User: One lysine seems to sit at the centre of this site on ribonuclease Z from Flavobacterium: it lies in a loop, and both chains of an antibody Fv reach it. These are my starting sequences.
Target: MKVEAHGHTNILKDTQGDLTAFIMKVSHEHKSFSDKNLVVDLSAHQSLTKKHLIEFTPLCRMHSKGKKSFVIVCENVNFTEMPKELVVVPTRQEALDLIEMDEIERDLGF
Antibody Fv, heavy chain then light chain: VH: EVKLEESGGGLVQPGGSMKLSCVASGFTLLYSSMNWVRQSPEKGLEWVAEIRPHGLGWVTYYAESVKGRFTISSDKSKRSVYLQMNNLRAEDTGIYFCSLYYYWELYWGQGTLVTVSS VL: QAVVTQESALTTSPGETVTLTCRSSTGDADDYYVYNWVQEKPDHLFTGLIGGMGERVPGVPARFSGSLIGDKAALTITGAQTDDEAIYFCALVPVTGIVFGGGTKLTVL

Predicted structure:
Amino acid sequence: MKVEAHGHTNILKDTQGDLTAFIMKVSHEHKSFSDKNLVVDLSAHQSLTKKHLIEFTPLCRMHSKGKKSFVIVCENVNFTEMPKELVVVPTRQEALDLIEMDEIERDLGF
Amino acid sequence: EVKLEESGGGLVQPGGSMKLSCVASGFTLLYSSMNWVRQSPEKGLEWVAEIRPHGLGWVTYYAESVKGRFTISSDKSKRSVYLQMNNLRAEDTGIYFCSLYYYWELYWGQGTLVTVSS
Amino acid sequence: QAVVTQESALTTSPGETVTLTCRSSTGDADDYYVYNWVQEKPDHLFTGLIGGMGERVPGVPARFSGSLIGDKAALTITGAQTDDEAIYFCALVPVTGIVFGGGTKLTVL
């Protein structure tokens, strides 16, 4: 797993290709990430499905206790079929843009 | 603090149209889903329509009983969500609530009464 | 679409512990979902009580708690008060929409 710091956001990238092991590792180390927004970069994975992405739901729930963003980067999935709690976007830039907008909304008191 | 306030209900004849409004504040959009839910004695609580963010745009969903007749929409600048109801039927009579699903929690407005009667 | 089932009515007394239950026809088998609990008081005053992670919504008294017992969601009121007499709805929140139970009328005598 690679961790890249980007302001108030950590970008986590799977380096091993085992999605279940990746989820378990992030969950085990979550205290290290709980005070920042998270981007989970799955762009190196091909052929991911709705069933694969739904496995992130417990991690997303755990992270949401701190009211921080949790955004998944994954291409070639039907985003309208994802659970409401899973924010899935096709690129890192879109993930970072959504997180920035959410932080601005919070700072303006929306 | 989440605040939700519905308006626009009233009496309408079958086949008529009505537009409901919900002014909503105290939340951010990323993990929000705004819903219209109605209550009647015959059917209890019934979900009607949903609008939520998707990328930089919106996605909408409808109950089968209202699909093609009702349209949910949002105006971010006015912090408002709307329900345009066309071709109204007696079975659409009920109290309509805007309900926010935000970070896995449900929040409710006070409701607005819609009566469809000749 | 899923059907959410609740007890139609329960009676308790002040100071007692009462548990309301909720289950869906689909459960966890085929879909992602979470349970929420909602209180209705006269006249049509709806208040969220328990969120999808089992947490109390801000401002909800500590006597209300949510849990999972087997394949059911449960709302427990520890030390019921006369003011807790209300209708309690379970809500399942799937990918699209919200599915409500029929509600449980709680009487506190």
Which lysine is it, and what else does the antibody hold?

Expert: It is target Lys84, counting straight along each chain. Heavy-chain Glu50 forms a salt bridge with it, heavy-chain Arg52 and Tyr101 lie against it, and the backbones of light-chain Pro94 and Gly97 hydrogen-bond to it. Elsewhere, light-chain Tyr32 and heavy-chain Trp104 meet target Arg61 on a helix, while CDR-H1 meets target Asp102, Glu105 and the chain's last residue, Phe110. All of this, structures and binding effects alike, comes from computation and not from laboratory measurement.

User: First step: heavy-chain G26F in CDR-H1 with light-chain V34N in CDR-L1. If that variant were made, would it lose grip on the target?

Expert: Yes, its grip is predicted to loosen, so the parent sequence stays. Heavy-chain Gly26 makes only slight contact with target Phe110, while Phe26 lies firmly against it. Light-chain Asn34 gains a hydrogen bond to target Arg61 that Val34 lacks. The neighbours pay, though: heavy-chain Phe27 loses its backbone pairing with Phe110, and Leu29 its backbone hydrogen bond to target Glu105. Bulk at position 26 may disturb the loop, but the two swaps aren't separated.

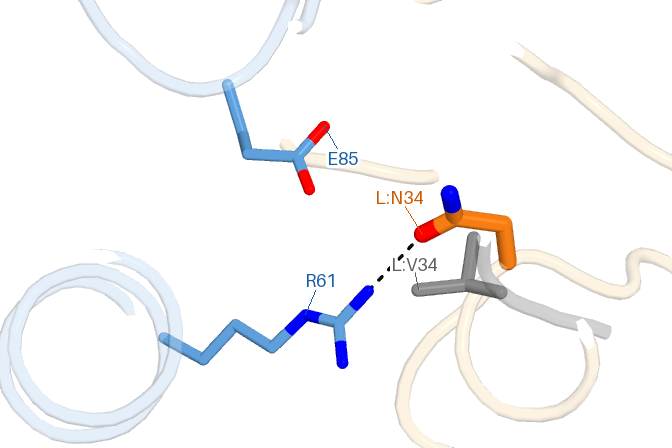
Light-chain V34N beside target Arg61 and Glu85, with the old side chain in gray, the new one in orange and the target's residues in blue. These views use one predicted model apiece and draw its polar contacts as dashes; a bond that most other predictions lack is treated as absent in the text.

User: Is it true that heavy-chain G26V/F27I plus light-chain V34D would leave binding to the target unaffected?

Expert: No, binding is predicted to drop, and the parent sequence stays. Heavy-chain Val26 gains contact with target Phe110, but Ile27 gives up the backbone pairing that Phe27 has there. Light-chain Asp34 forms a salt bridge with target Arg61, yet it also sits close to target Glu85. Two negative charges side by side probably offset some of that gain. Heavy-chain Thr28 loses its hydrogen bond to target Asp102 as well.

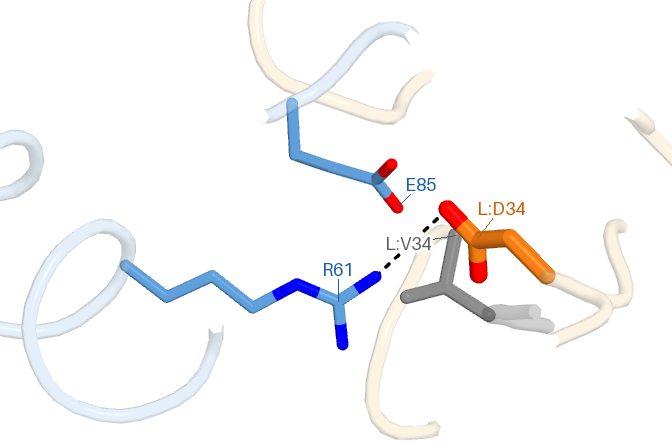
Light-chain V34D, with target Arg61 and Glu85.

User: Next, heavy-chain L29N/R52K, in CDR-H1 and CDR-H2, with light-chain Y33F in CDR-L1. Is it something I'd regret ordering, binding-wise?

Expert: Probably; binding is predicted to get worse, and the parent sequence stays. Heavy-chain Asn29 keeps Leu29's backbone hydrogen bond to target Glu105 and adds one from its side chain. Against that, Lys52 has little contact with target Lys84, where Arg52 lies against it. The backbone at light-chain 33 loses its hydrogen bond to target Arg61, and heavy-chain Tyr101 loses its own to target Glu85. Arginine's larger end group may cover Lys84 better than lysine's, though three swaps came together.

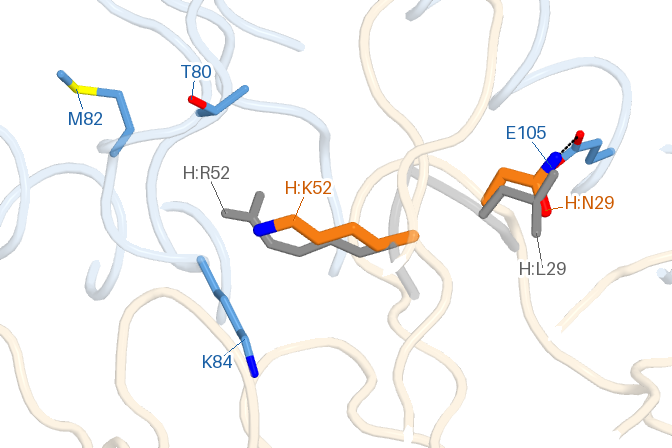
Heavy-chain L29N/R52K near target Thr80, Met82, Lys84 and Glu105.

User: Assuming the heavy-chain L30V/Y103W variant were built, one swap in CDR-H1 and one in CDR-H3, would it beat the parent sequence at binding the target?

Expert: Probably not; it is predicted to fall short, and the parent sequence stays. Heavy-chain Leu30 reaches target Val87, Leu98 and Asp102, but Val30 keeps only Asp102. Trp103 still rests against target Ser64 and Lys67, yet Tyr103's hydrogen bond to target Arg106 is gone. Valine is smaller than leucine, which may explain the lost greasy contacts. Which swap costs more can't be told.

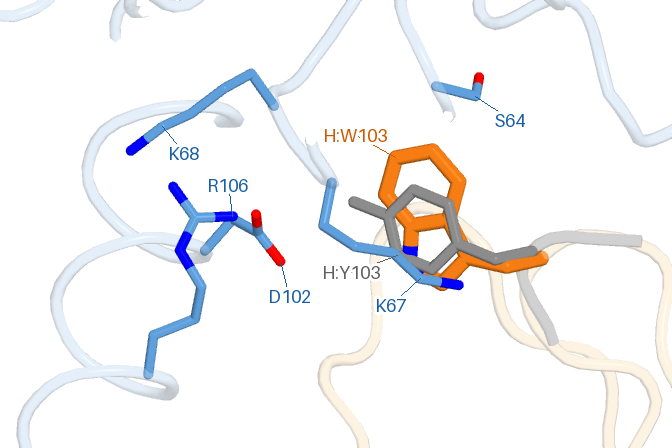
Heavy-chain Y103W, with target Ser64, Lys67, Lys68, Asp102 and Arg106.

User: Does the heavy-chain L29I/Y101K/Y103W variant enhance binding of the binder to the target?

Expert: No, it is predicted to reduce binding by a wide margin, so the parent sequence stays. The model finds no dependable way to dock this variant, so there are no new contacts to read. At stake are Leu29's contacts with target Glu105, Tyr103's hydrogen bond to target Arg106, and Tyr101's hold on target Lys84 and Glu85. Lysine at 101 would bring a positive charge towards Lys84, a plausible source of repulsion, but the blame can't be divided.

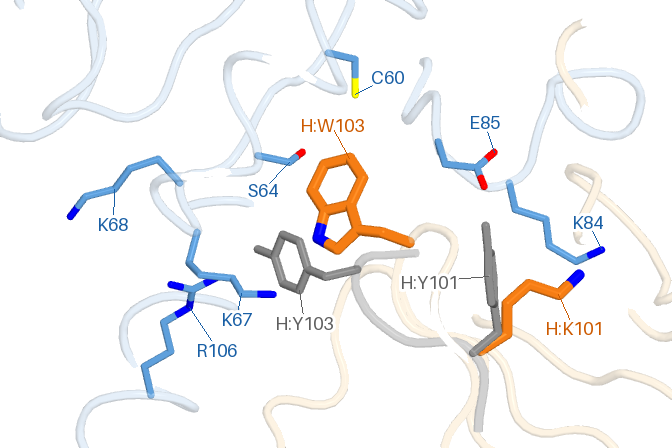
Heavy-chain Y101K/Y103W laid onto the earlier pose, with target Cys60, Ser64, Lys67, Lys68, Lys84, Glu85 and Arg106.

User: If we introduced heavy-chain R52V in CDR-H2 and light-chain Y32L in CDR-L1, should we expect the binder to improve?

Expert: No, expect a large decline, as far as the predictions go; the parent sequence stays. Again no reliable docked arrangement emerges. Heavy-chain Arg52 had lain against target Lys84. Light-chain Tyr32 had touched target Thr57, Arg61, Pro83 and Glu85, with a hydrogen bond to Arg61. Leucine has neither an aromatic ring nor a polar group to replace that, which may matter, but Arg52 was lost in the same step.

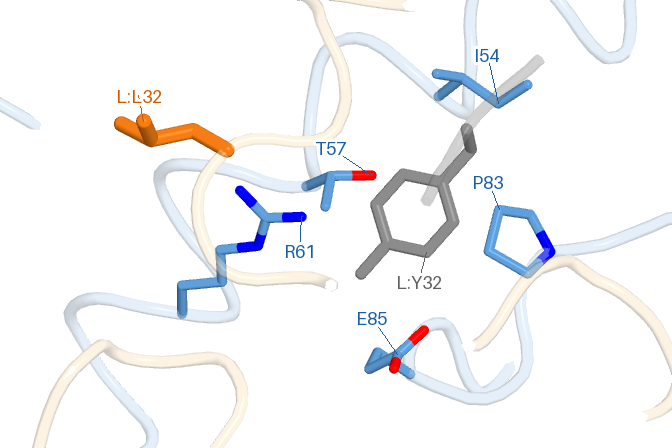
Light-chain Y32L laid onto the earlier pose, near target Ile54, Thr57, Arg61, Pro83 and Glu85.

User: If the heavy-chain G26R/Y101P variant were made, would it lose grip on the target?

Expert: Yes, its grip is predicted to loosen badly, and the parent sequence stays. No trustworthy pose comes out, so only the old contacts can be discussed. Gly26 had little contact to lose, whereas Tyr101 lay against target Lys84 and hydrogen-bonded to target Glu85. Proline's side chain can't form that hydrogen bond, a likely part of the loss. Arginine at 26 may add its own harm.

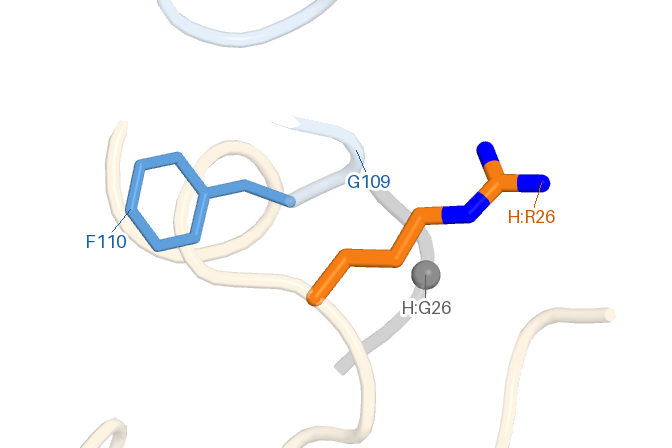
Heavy-chain G26R laid onto the earlier pose, beside target Gly109 and Phe110.

User: Is it true that heavy-chain T28V/Y101N with light-chain Y32R would leave binding to the target unaffected?

Expert: No, binding is predicted to drop a long way, and the parent sequence stays. Once more the model can't place the variant with confidence. Heavy-chain Thr28 had hydrogen-bonded to target Asp102 and rested against target Glu105 and Arg106. Valine is similar in size but has no polar group for that bond, a probable cost. Tyr101 and light-chain Tyr32 were lost too, so no single swap can be blamed.

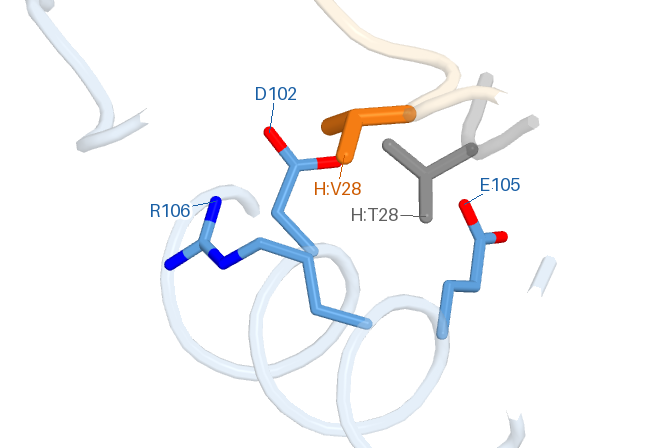
Heavy-chain T28V, with target Asp102, Glu105 and Arg106.

User: Now heavy-chain H54Q in CDR-H2 with light-chain T96K in CDR-L3. Is it something I'd regret ordering, binding-wise?

Expert: No, it is predicted to improve binding, so this becomes the parent sequence. Heavy-chain Gln54 lies against target Phe79 and Thr80, where His54 met only Phe79. Light-chain Lys96 makes as little contact with target Lys84 as Thr96 did. Light-chain Glu55 gains a salt bridge with target Arg61, but heavy-chain Tyr103 and Trp104 lose their hydrogen bonds to target Arg106 and Glu85. These mixed contacts don't fully explain the gain, and either swap could be behind it.

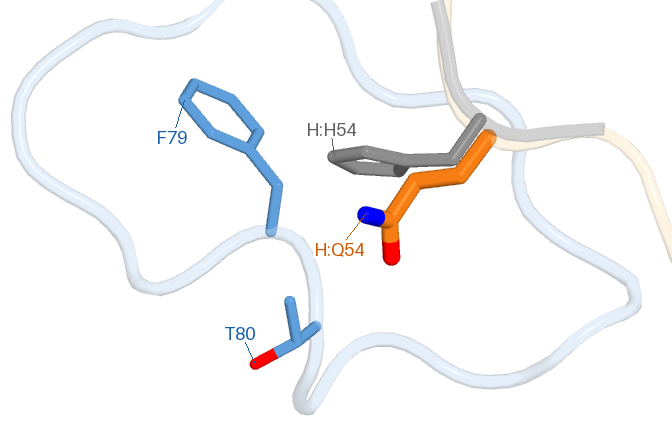
Heavy-chain H54Q against target Phe79 and Thr80.

User: Assuming the light-chain Y33H/P94L variant were built, with swaps in CDR-L1 and CDR-L3, would it beat the parent sequence at binding the target?

Expert: Most likely, yes: binding is predicted to be better, and this is the new parent sequence. Light-chain Pro94 had only slight contact with target Lys84 in the previous model; Leu94 makes a backbone hydrogen bond to it. Position 33 has no steady contact with the target as either tyrosine or histidine. The new bond may help, but it comes from the backbone, so it says little about leucine's side chain.

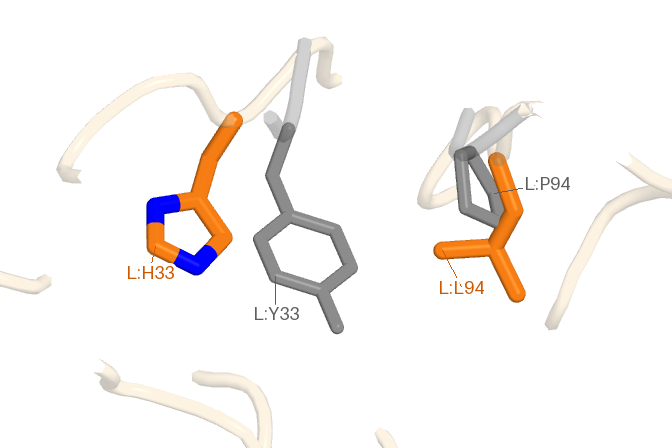
Light-chain Y33H/P94L, with no target residue close enough to be drawn.

User: Does light-chain Y32W/M53E, in CDR-L1 and CDR-L2, enhance binding of the binder to the target?

Expert: No, binding is predicted to be about the same, and the parent sequence stays. Light-chain Trp32 keeps Tyr32's contacts with target Ile54 and Pro83, and adds Thr57 and a hydrogen bond to Glu85. Glu53 still rests against target Arg61 but loses Met53's contact with Thr57 and its backbone bond to Arg61. Light-chain Gly52 picks up a backbone bond to Arg61, while Gly97 drops its bond to target Lys84. Gains and losses may simply cancel.

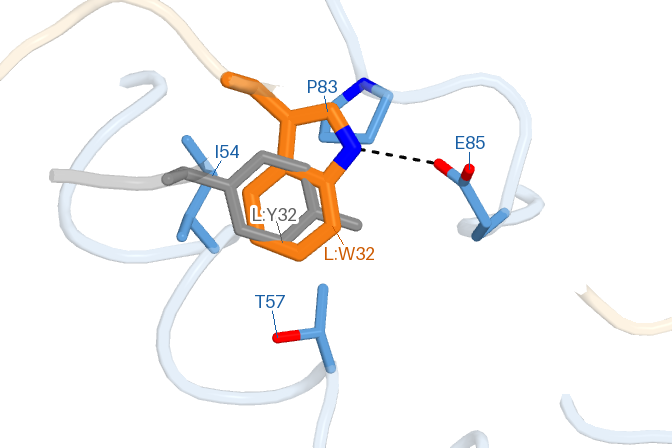
Light-chain Y32W among target Ile54, Thr57, Pro83 and Glu85.

User: If we introduced heavy-chain Y31Q/Y103Q, in CDR-H1 and CDR-H3, and light-chain V34T, should we expect the binder to improve?

Expert: Yes, improvement is predicted, and this becomes the parent sequence. Heavy-chain Tyr31 had hydrogen-bonded to the backbone of target Phe70 and rested against Val87. Gln31 instead hydrogen-bonds to target Ser64 and to the backbone of Glu85. Gln103 loses most of Tyr103's contact with Ser64, and light-chain Thr34 touches Glu85 as lightly as Val34 did. Glutamine's polar end suits the polar partners at 31, a possible reason for the gain, but the three swaps aren't separated.

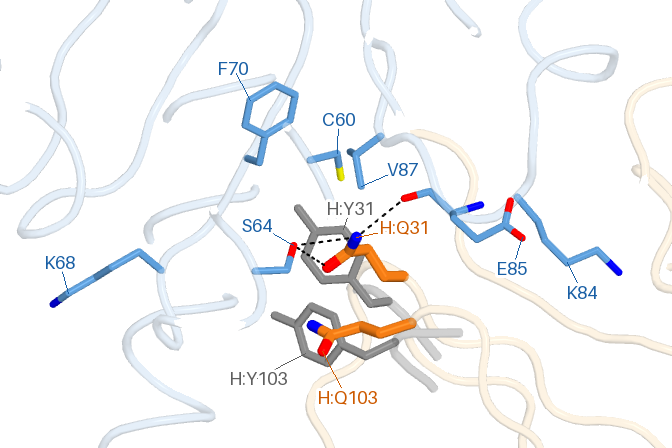
Heavy-chain Y31Q/Y103Q near target Cys60, Ser64, Lys68, Phe70, Lys84, Glu85 and Val87.

User: If the heavy-chain Q54I/light-chain L94W variant were made, would it lose grip on the target?

Expert: No, its grip is predicted to stay about the same, and the parent sequence is kept. Heavy-chain Ile54 holds target Phe79 and adds Thr80, while light-chain Trp94 keeps the backbone bond to target Lys84. Light-chain Asp31 gains a salt bridge with target Lys50, but Lys96 loses the one it had with target Glu81. One charge pair gained for one lost may partly explain the even result.

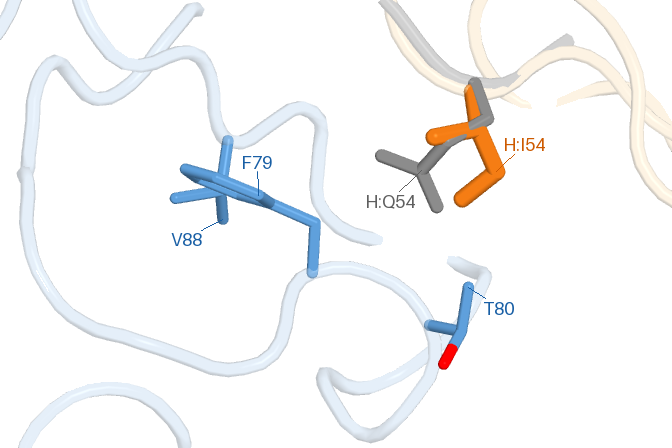
Heavy-chain Q54I, with target Phe79, Thr80 and Val88.

User: Is it true that heavy-chain F27I/Q31N with light-chain L94Y would leave binding to the target unaffected?

Expert: No, binding is predicted to drop by a lot, and the parent sequence stays. Heavy-chain Ile27 loses the backbone pairing with target Phe110. Asn31 loses both of Gln31's hydrogen bonds, to target Ser64 and to the backbone of Glu85. Asparagine is shorter than glutamine, so it may not reach. Light-chain Tyr94 keeps the backbone bond to target Lys84, so that contact doesn't account for the drop.

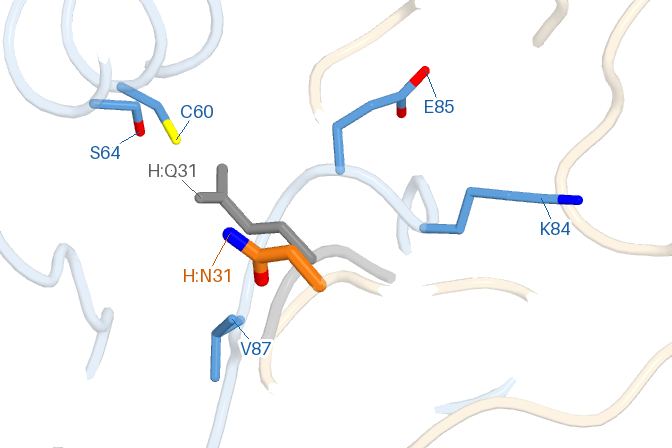
Heavy-chain Q31N beside target Cys60, Ser64, Lys84, Glu85 and Val87.

User: What about heavy-chain W104L in CDR-H3 with light-chain K96R in CDR-L3? Is it something I'd regret ordering, binding-wise?

Expert: Probably; binding is predicted to be far worse, and the parent sequence stays. Heavy-chain Trp104 spans target Thr57, Cys60, Arg61 and Glu85, with a hydrogen bond to Glu85. Leu104 keeps only Arg61 and Glu85, without that bond. Leucine is smaller and has no polar group, a likely cause of much of the loss. Light-chain Arg96 also trades Lys96's salt bridge with target Glu81 for a hydrogen bond to Thr80, so it may share the blame.

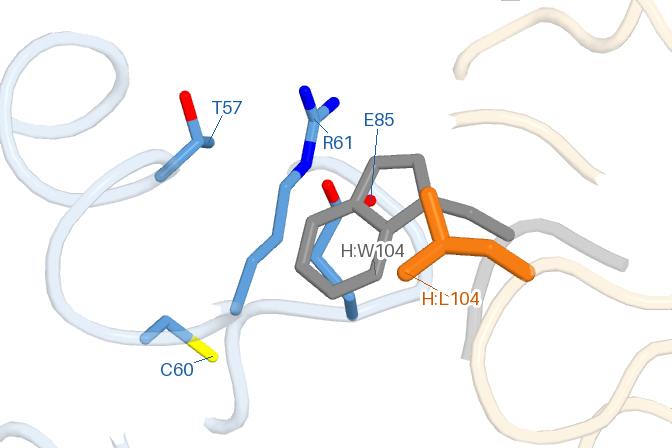
Heavy-chain W104L, with target Thr57, Cys60, Arg61 and Glu85.

User: Assuming the heavy-chain F27I/Q54K variant were built, would it beat the parent sequence at binding the target?

Expert: Probably not; it is predicted to fall far short, and the parent sequence stays. Heavy-chain Ile27 again loses the backbone pairing with target Phe110. Lys54 has little contact with target Phe79, where Gln54 rests against it; a charged end may sit poorly beside that greasy ring. Heavy-chain Thr28 also shifts its hydrogen bond from target Asp102 to Glu105. The two swaps can't be weighed separately.

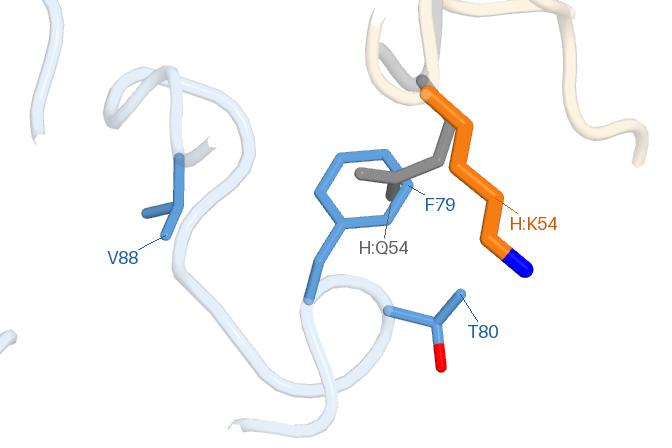
Heavy-chain Q54K near target Phe79, Thr80 and Val88.

User: Does the heavy-chain F27T/L29F variant enhance binding of the binder to the target?

Expert: No, it is predicted to reduce binding, and the parent sequence stays. Heavy-chain Thr27 lacks Phe27's backbone pairing with target Phe110. Phe29 keeps the backbone bond to target Glu105 but not Leu29's side-chain contact. Leu30 takes up some of that contact, while Thr28 loses its hold on target Asp102, Glu105 and Arg106. The swaps together seem to shift the loop, though neither is isolated.

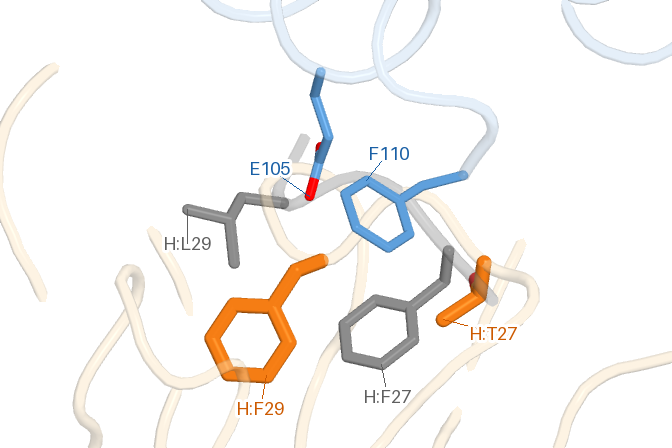
Heavy-chain F27T/L29F, with target Glu105 and Phe110.

User: Which sequence comes out best overall, then?

Expert: The one from the Y31Q/Y103Q/V34T step, predicted to bind far better than the start. It carries heavy-chain Y31Q, H54Q and Y103Q, and light-chain Y33H, V34T, P94L and T96K.
Best design, heavy chain then light chain: VH: EVKLEESGGGLVQPGGSMKLSCVASGFTLLQSSMNWVRQSPEKGLEWVAEIRPQGLGWVTYYAESVKGRFTISSDKSKRSVYLQMNNLRAEDTGIYFCSLYYQWELYWGQGTLVTVSS VL: QAVVTQESALTTSPGETVTLTCRSSTGDADDYHTYNWVQEKPDHLFTGLIGGMGERVPGVPARFSGSLIGDKAALTITGAQTDDEAIYFCALVLVKGIVFGGGTKLTVL

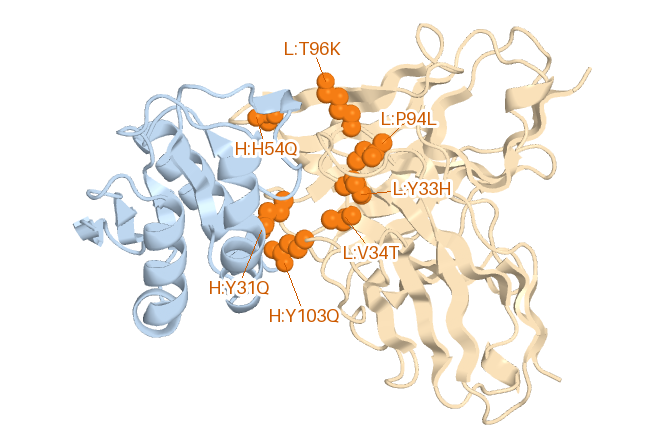
The whole final complex, target in pale blue and binder in pale orange, with side chains that differ from the start as orange spheres.

User: What does this target want from a binder?

Expert: The predictions favor keeping CDR-H1 largely intact. Glycine at heavy-chain 26 and phenylalanine at 27 look best: every variant there ranked lower, and each replacement for Phe27 lost the pairing with target Phe110. Thr28 supplies a polar contact to target Asp102, Leu29 suits target Glu105 better than the alternatives seen, and Leu30 fills a greasy spot by target Val87 and Leu98. At 31, glutamine is favored over the shorter asparagine, though other swaps came along each time.

Around target Lys84, the predictions favor Glu50 for its opposite charge, a residue never varied here, with Arg52 and Tyr101 beside it; every step that changed either of those two ranked lower. Trp104 should stay large, aromatic and able to hydrogen-bond. Position 103 seems not to need an aromatic residue, since glutamine was carried forward. Position 54 wants an uncharged side chain against target Phe79: glutamine or isoleucine looks acceptable, lysine doesn't.

On the light chain, position 32 favors an aromatic, tyrosine or tryptophan, over leucine or arginine. Lysine at 96 can pair with target Glu81. Position 94 holds Lys84 through its backbone, so its side chain looks less critical. What to avoid is bulk at 26, extra positive charge near Lys84, and trading away several anchors for one new bond. Most of these swaps came in groups, so each lesson is a lean, not a proof.